Interviewer: The target is a bacterial DUF6855 domain-containing protein: MAEGTKDDPWELRTAPGSSSYTMYRDPGADPPALVCQVGSTALRYHLSAVEDLHAWLKERGDWVPLGAADESKPAAEGSVEAWGRAEDNPVGGWYGLRKGYRGRFGMYLPPLLEELGLVELTHDKRNNQVRAR

The starting binder is a nanobody, numbered sequentially along its chain: QWQLVESGGGLVQAGGSLRLSCTASGFTFSKHDMGWYRQTAGNEREWVAFIMRRGLTYYADSVKGRFTISRDNAKNTVYLQMNSLKPEDTAVYYCATGEYSGADWKRYWGQGTPVTVSS

Designer: All structures and effects on binding here are computed predictions, not measurements.

Interviewer: In the binder, D33 grazes target S48, R54 lies against target E51 and forms a salt bridge with D52, and S101 has no steady partner. Does D33I/R54I/S101T improve, impair or maintain binding?

Designer: It likely impairs binding severely, and no reliable pose emerges. Losing the salt bridge may contribute, but the three replacements can't be separated. The starting design remains the baseline.

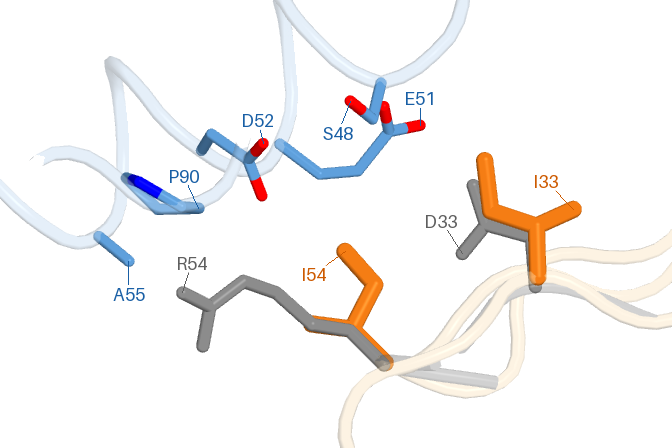
R54I and D33I overlaid on the earlier pose, with old side chains gray, new ones orange, and target residues including S48, E51 and D52 blue. The close-ups each come from a single predicted structure, whose polar contacts are dashed; the text follows the consensus of the predictions, so the two can differ.

Interviewer: Binder Y58, in CDR2, hydrogen-bonds to target R25 and rests against R25, P27 and L47. Verdict on Y58N?

Designer: Strongly detrimental, by prediction. Asparagine keeps the R25 and P27 contacts but misses L47, while binder M52 loses target S48. In this setting, nothing seems to make up for the ring's packing.

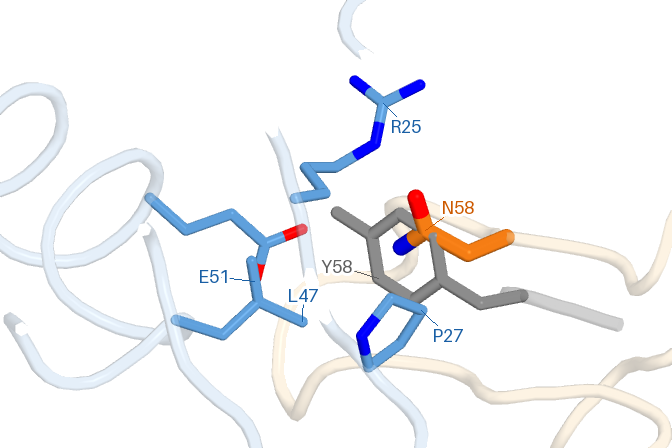
Y58N beside target R25, P27, L47 and E51.

Interviewer: Binder W105, in CDR3, covers target D30, P31 and P32 and hydrogen-bonds to D30. Should I worry about W105Y?

Designer: No, predicted binding is about the same, so the baseline stands. Tyrosine loses D30 but still covers both prolines, and binder G102 gains a backbone hydrogen bond with target V91. An aromatic face against the proline rings may be enough.

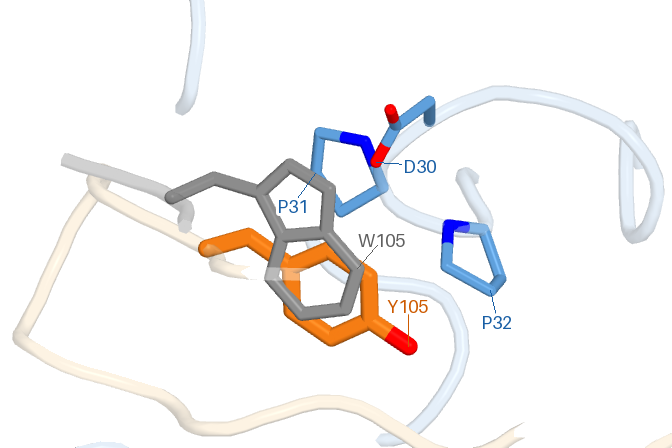
W105Y with target D30, P31 and P32.

Interviewer: Binder G102 has no steady target contact in the baseline. Does G102V gain or lose affinity?

Designer: Neither; modelled affinity is roughly conserved. Valine only brushes target W94 and R102, probably burying too little surface to matter. Glycine stays.

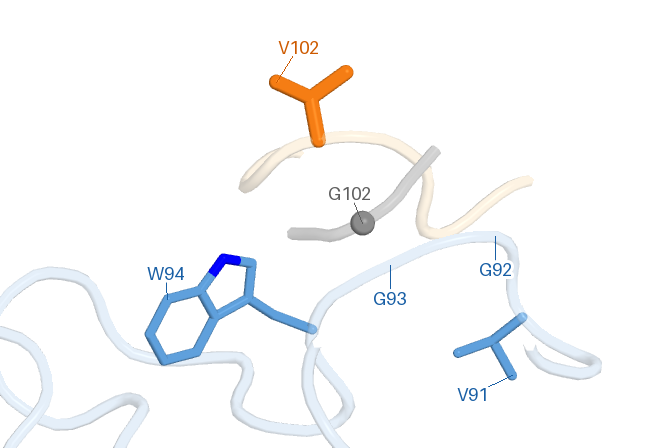
G102V near target V91, G92, G93 and W94.

Interviewer: Binder Y100 sits against target H46 and V91. What is your estimate for Y100T?

Designer: It likely impairs binding greatly. Threonine scarcely reaches either residue, and new contacts elsewhere don't compensate. The broad ring presumably fills space that a short side chain cannot.

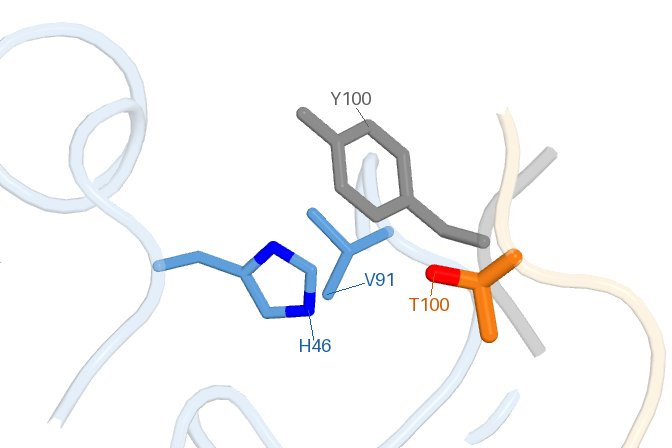
Y100T beside target H46 and V91.

Interviewer: Binder A103 makes only glancing contact with target R102. Verdict on A103P?

Designer: Beneficial in the prediction, so A103P joins the baseline. Proline settles against that arginine, and its ring restricts the backbone, which may hold CDR3 in a suitable shape.

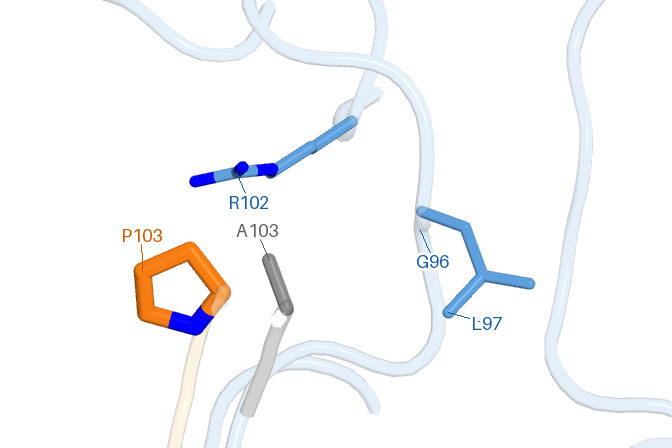
A103P near target G96, L97 and R102.

Interviewer: Binder Y100 now contacts target P31, H46, V91 and L97. I'm worried Y100W might wreck binding. Should I be?

Designer: Binding is predicted to worsen, yes. Tryptophan keeps the other partners but loses V91, and binder R53 loses its hydrogen bond to target S48. The site seems to prefer tyrosine's shape to a bigger ring.

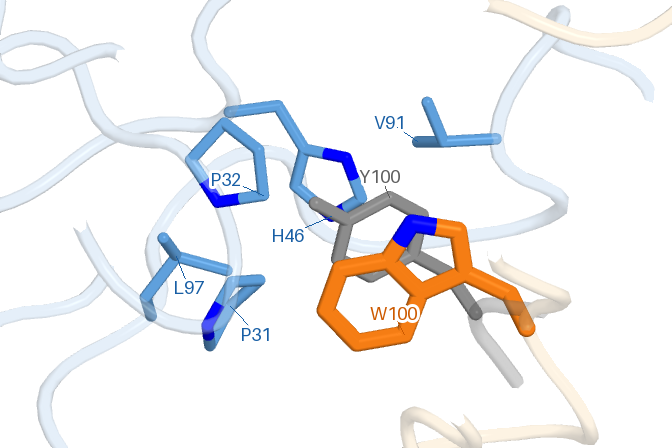
Y100W among target P31, H46, V91 and L97.

Interviewer: Binder M52 nestles against target L47, S48 and E51. Does M52K gain or lose affinity?

Designer: It loses a great deal of predicted affinity, with no dependable pose to inspect. Although E51 offers an opposite charge, burying lysine's charged tip where methionine meets L47 is probably costly.

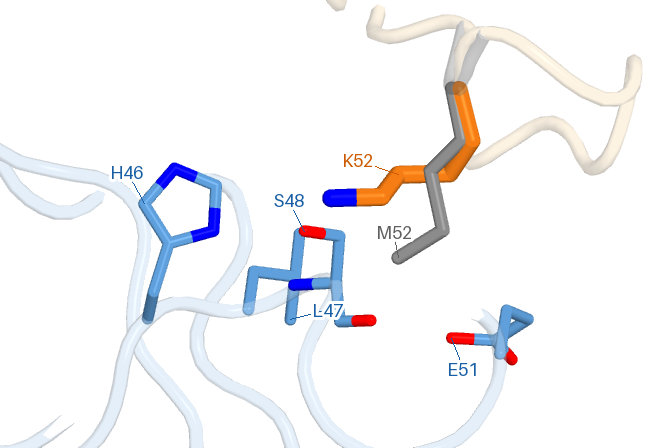
M52K overlaid on the earlier pose, with target H46, L47, S48 and E51.

Interviewer: Binder R54 touches target E51 and pairs with D52, binder Y58 meets target R25, P27 and L47, and binder R107 pairs with target D30. Does R54Y/Y58D/R107K improve, impair or maintain binding?

Designer: It likely impairs it. Y54 trades the salt bridge for contacts with target E51 and A55. D58 pairs with target R25 but gives up the ring's packing, and K107 keeps its bridge. The lost packing may outweigh the new charge pair, though no replacement is isolated.

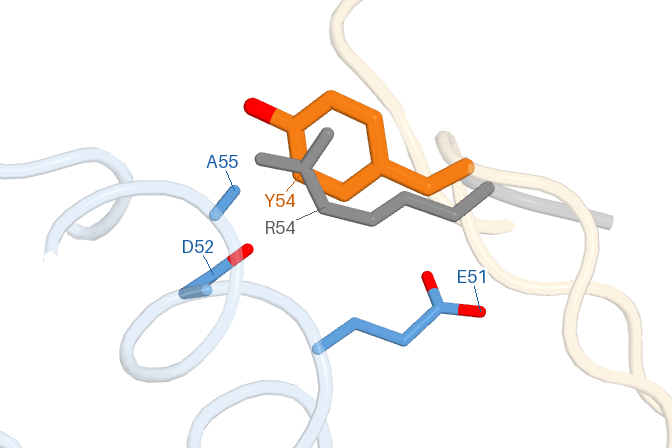
R54Y beside target E51, D52 and A55.

Interviewer: Binder P103 leans on target R102. Verdict on P103L?

Designer: Detrimental, as modelled. Leucine meets the same arginine, so the contacts don't explain the drop. That fits the idea that proline helps through backbone shape.

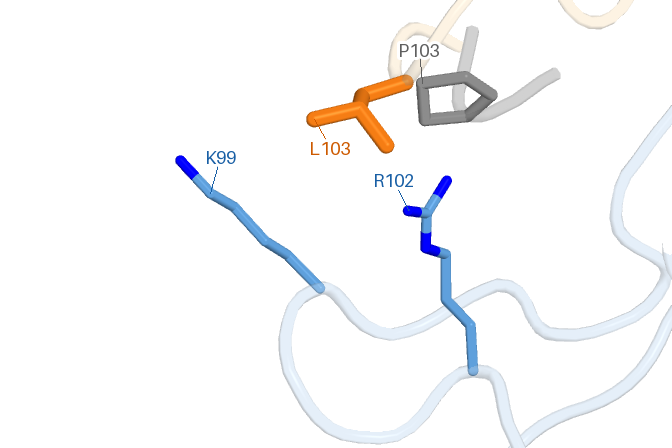
P103L near target K99 and R102.

Interviewer: Given binder R54's contact with target E51 and salt bridge to D52, should I worry about R54F?

Designer: No, it is predicted to leave binding about where it is. Phenylalanine lies against E51 without the bridge, suggesting that charge is dispensable here when a ring supplies packing. The baseline keeps arginine.

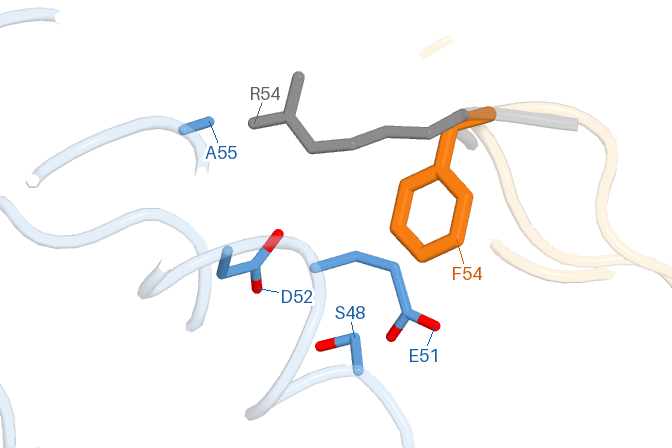
R54F with target S48, E51, D52 and A55.

Interviewer: Binder Y58 still hydrogen-bonds to target R25 and spans P27 and L47. Does Y58R gain or lose affinity?

Designer: It loses affinity in the prediction. Arginine touches R25 and P27 but misses L47, and it puts a positive charge beside R25, which probably repels it.

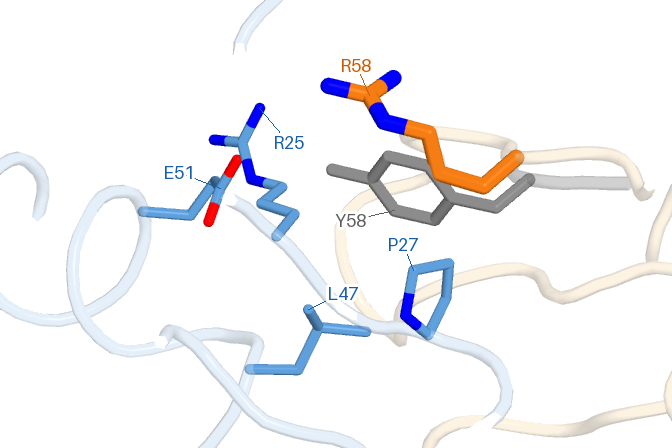
Y58R beside target R25, P27, L47 and E51.

Interviewer: Binder L56 rests on target E51, binder Y100 on target P31, H46, V91 and L97, and binder S101 skims target V91 and G92. Your estimate for L56Q/Y100I/S101F?

Designer: It likely impairs binding sharply. Q56 hardly reaches E51, I100 retains only H46 and V91, and F101 finds no steady partner. Thinner packing across both loops is a plausible cause, but the blame can't be divided.

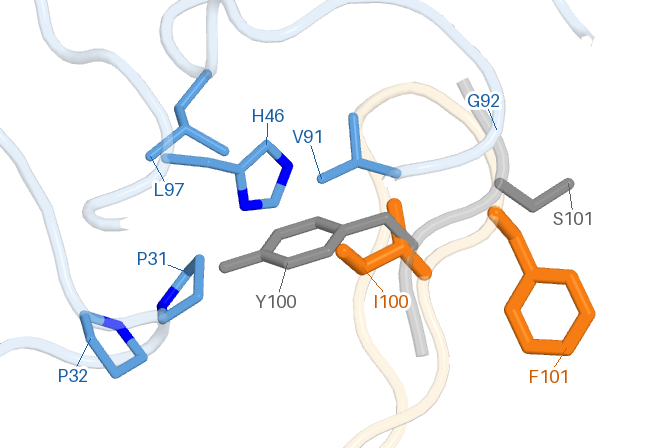
Y100I and S101F among target P31, H46, V91, G92 and L97.

Interviewer: Binder L56 has target E51 as its partner. Verdict on L56M?

Designer: Predicted to be beneficial, and the baseline becomes L56M/A103P. Methionine reaches target V50 as well as E51, and its backbone hydrogen-bonds to E51. Its flexible, unbranched chain may fit this helix better. Elsewhere, binder K64 gains a salt bridge with target E3, while binder Y58 loses its hydrogen bond to target R25.

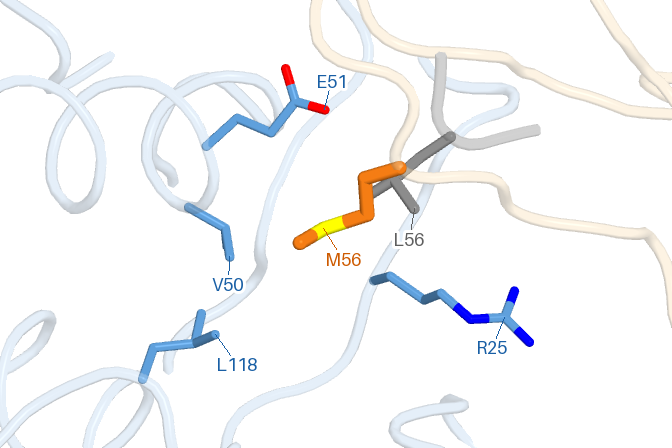
L56M near target R25, V50, E51 and L118.

Interviewer: Binder R53 forms a salt bridge with target D52. Is R53I cause for worry?

Designer: Yes, binding is predicted to worsen. Isoleucine makes no lasting contact, and binder R54 and G55 lose their backbone hydrogen bonds to target E51. The charge pair may anchor the whole turn against the helix.

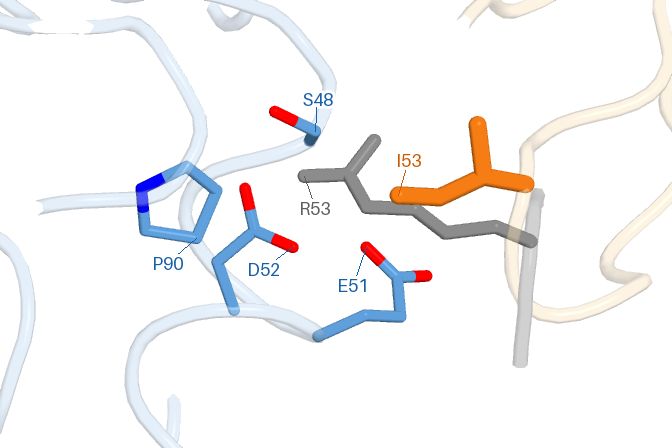
R53I with target S48, E51, D52 and P90.

Interviewer: Binder G55's backbone bonds to target E51, binder Y58 lies on target R25, P27 and L47, and binder W105 covers target D30 through P32. Does G55R/Y58V/W105V gain or lose affinity?

Designer: It is expected to lose a lot. R55 only grazes E51, V58 misses L47, and V105 keeps just P31. Removing two large rings and a flexible glycine could each contribute.

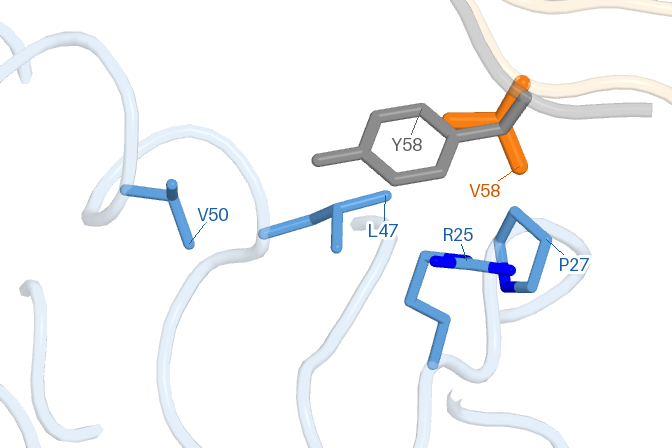
Y58V beside target R25, P27, L47 and V50.

Interviewer: Binder R53 and R54 both pair with target D52, with R54 also touching target E51 and A55. Binder Y58 meets target R25, P27 and L47. Does R53K/R54Y/Y58T improve, impair or maintain binding?

Designer: It likely improves it, and all three enter the baseline. K53 keeps the D52 bridge and adds a backbone hydrogen bond to E51, while Y54 holds on to E51 and A55. T58 keeps R25 and P27, and binder T57 gains a backbone hydrogen bond to R25. The new bonds may offset the loss of L47 contact by binder positions 52 and 58, but no single replacement can take the credit.

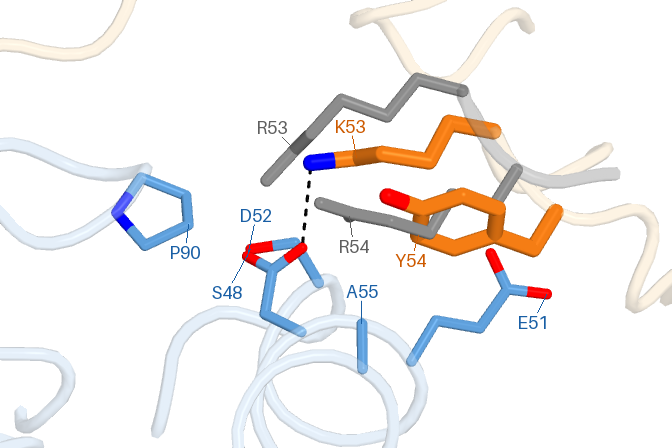
R54Y and R53K with target S48, E51, D52 and A55.

Interviewer: Binder S101 lightly touches target V91. Verdict on S101V?

Designer: Detrimental, by prediction. Valine has no steady contact, and neighboring binder G102 loses its backbone hydrogen bonds to target H46 and V91. A branched side chain may shift the loop out of alignment, so serine stays.

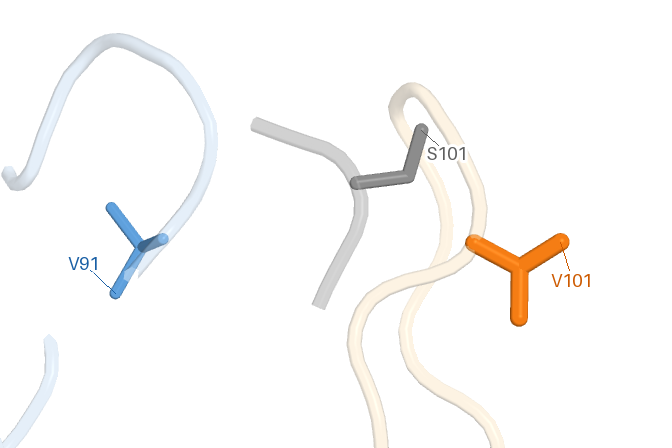
S101V beside target V91.

Interviewer: Which design comes out best overall?

Designer: R53K/R54Y/L56M/Y58T/A103P, which is predicted to bind far better than the start: QWQLVESGGGLVQAGGSLRLSCTASGFTFSKHDMGWYRQTAGNEREWVAFIMKYGMTTYADSVKGRFTISRDNAKNTVYLQMNSLKPEDTAVYYCATGEYSGPDWKRYWGQGTPVTVSS

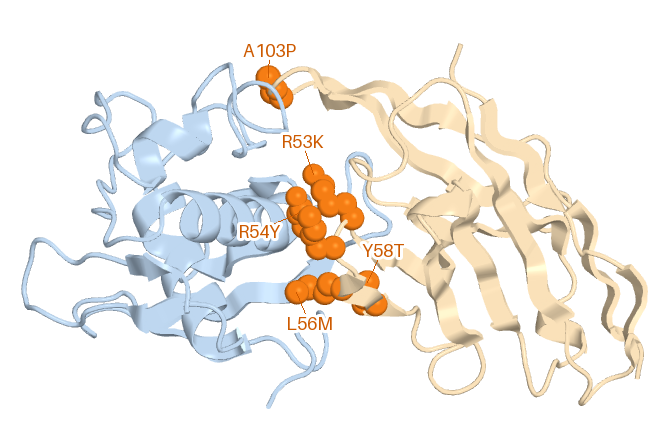
The final complex, with the target pale blue, the binder pale orange, and side chains that differ from the start as orange spheres.

Interviewer: What does this target want from a binder?

Designer: The predictions favor a CDR2 that hugs the target's acidic helix, with backbone hydrogen bonds from binder positions 53 to 56 onto target E51. In the binder, they favor methionine at 52 and 56 and a positive side chain at 53 facing target D52, while 54 accepts an aromatic ring. Binder W47 and F50 cover the surface around target P27, though neither is varied. Position 58 depends on context: tyrosine beats asparagine and arginine as single replacements, yet threonine does well alongside K53 and Y54.

In CDR3, they favor tyrosine at 100 against target H46 and V91, serine at 101, and proline at 103, probably for loop shape. An aromatic at 105 covers target P31 and P32, and a positive side chain at 107 pairs with target D30.

They argue against lysine at binder 52, removing the charge at 53, putting arginine at 58 beside target R25, shrinking or enlarging the ring at 100, and adding bulk at 101.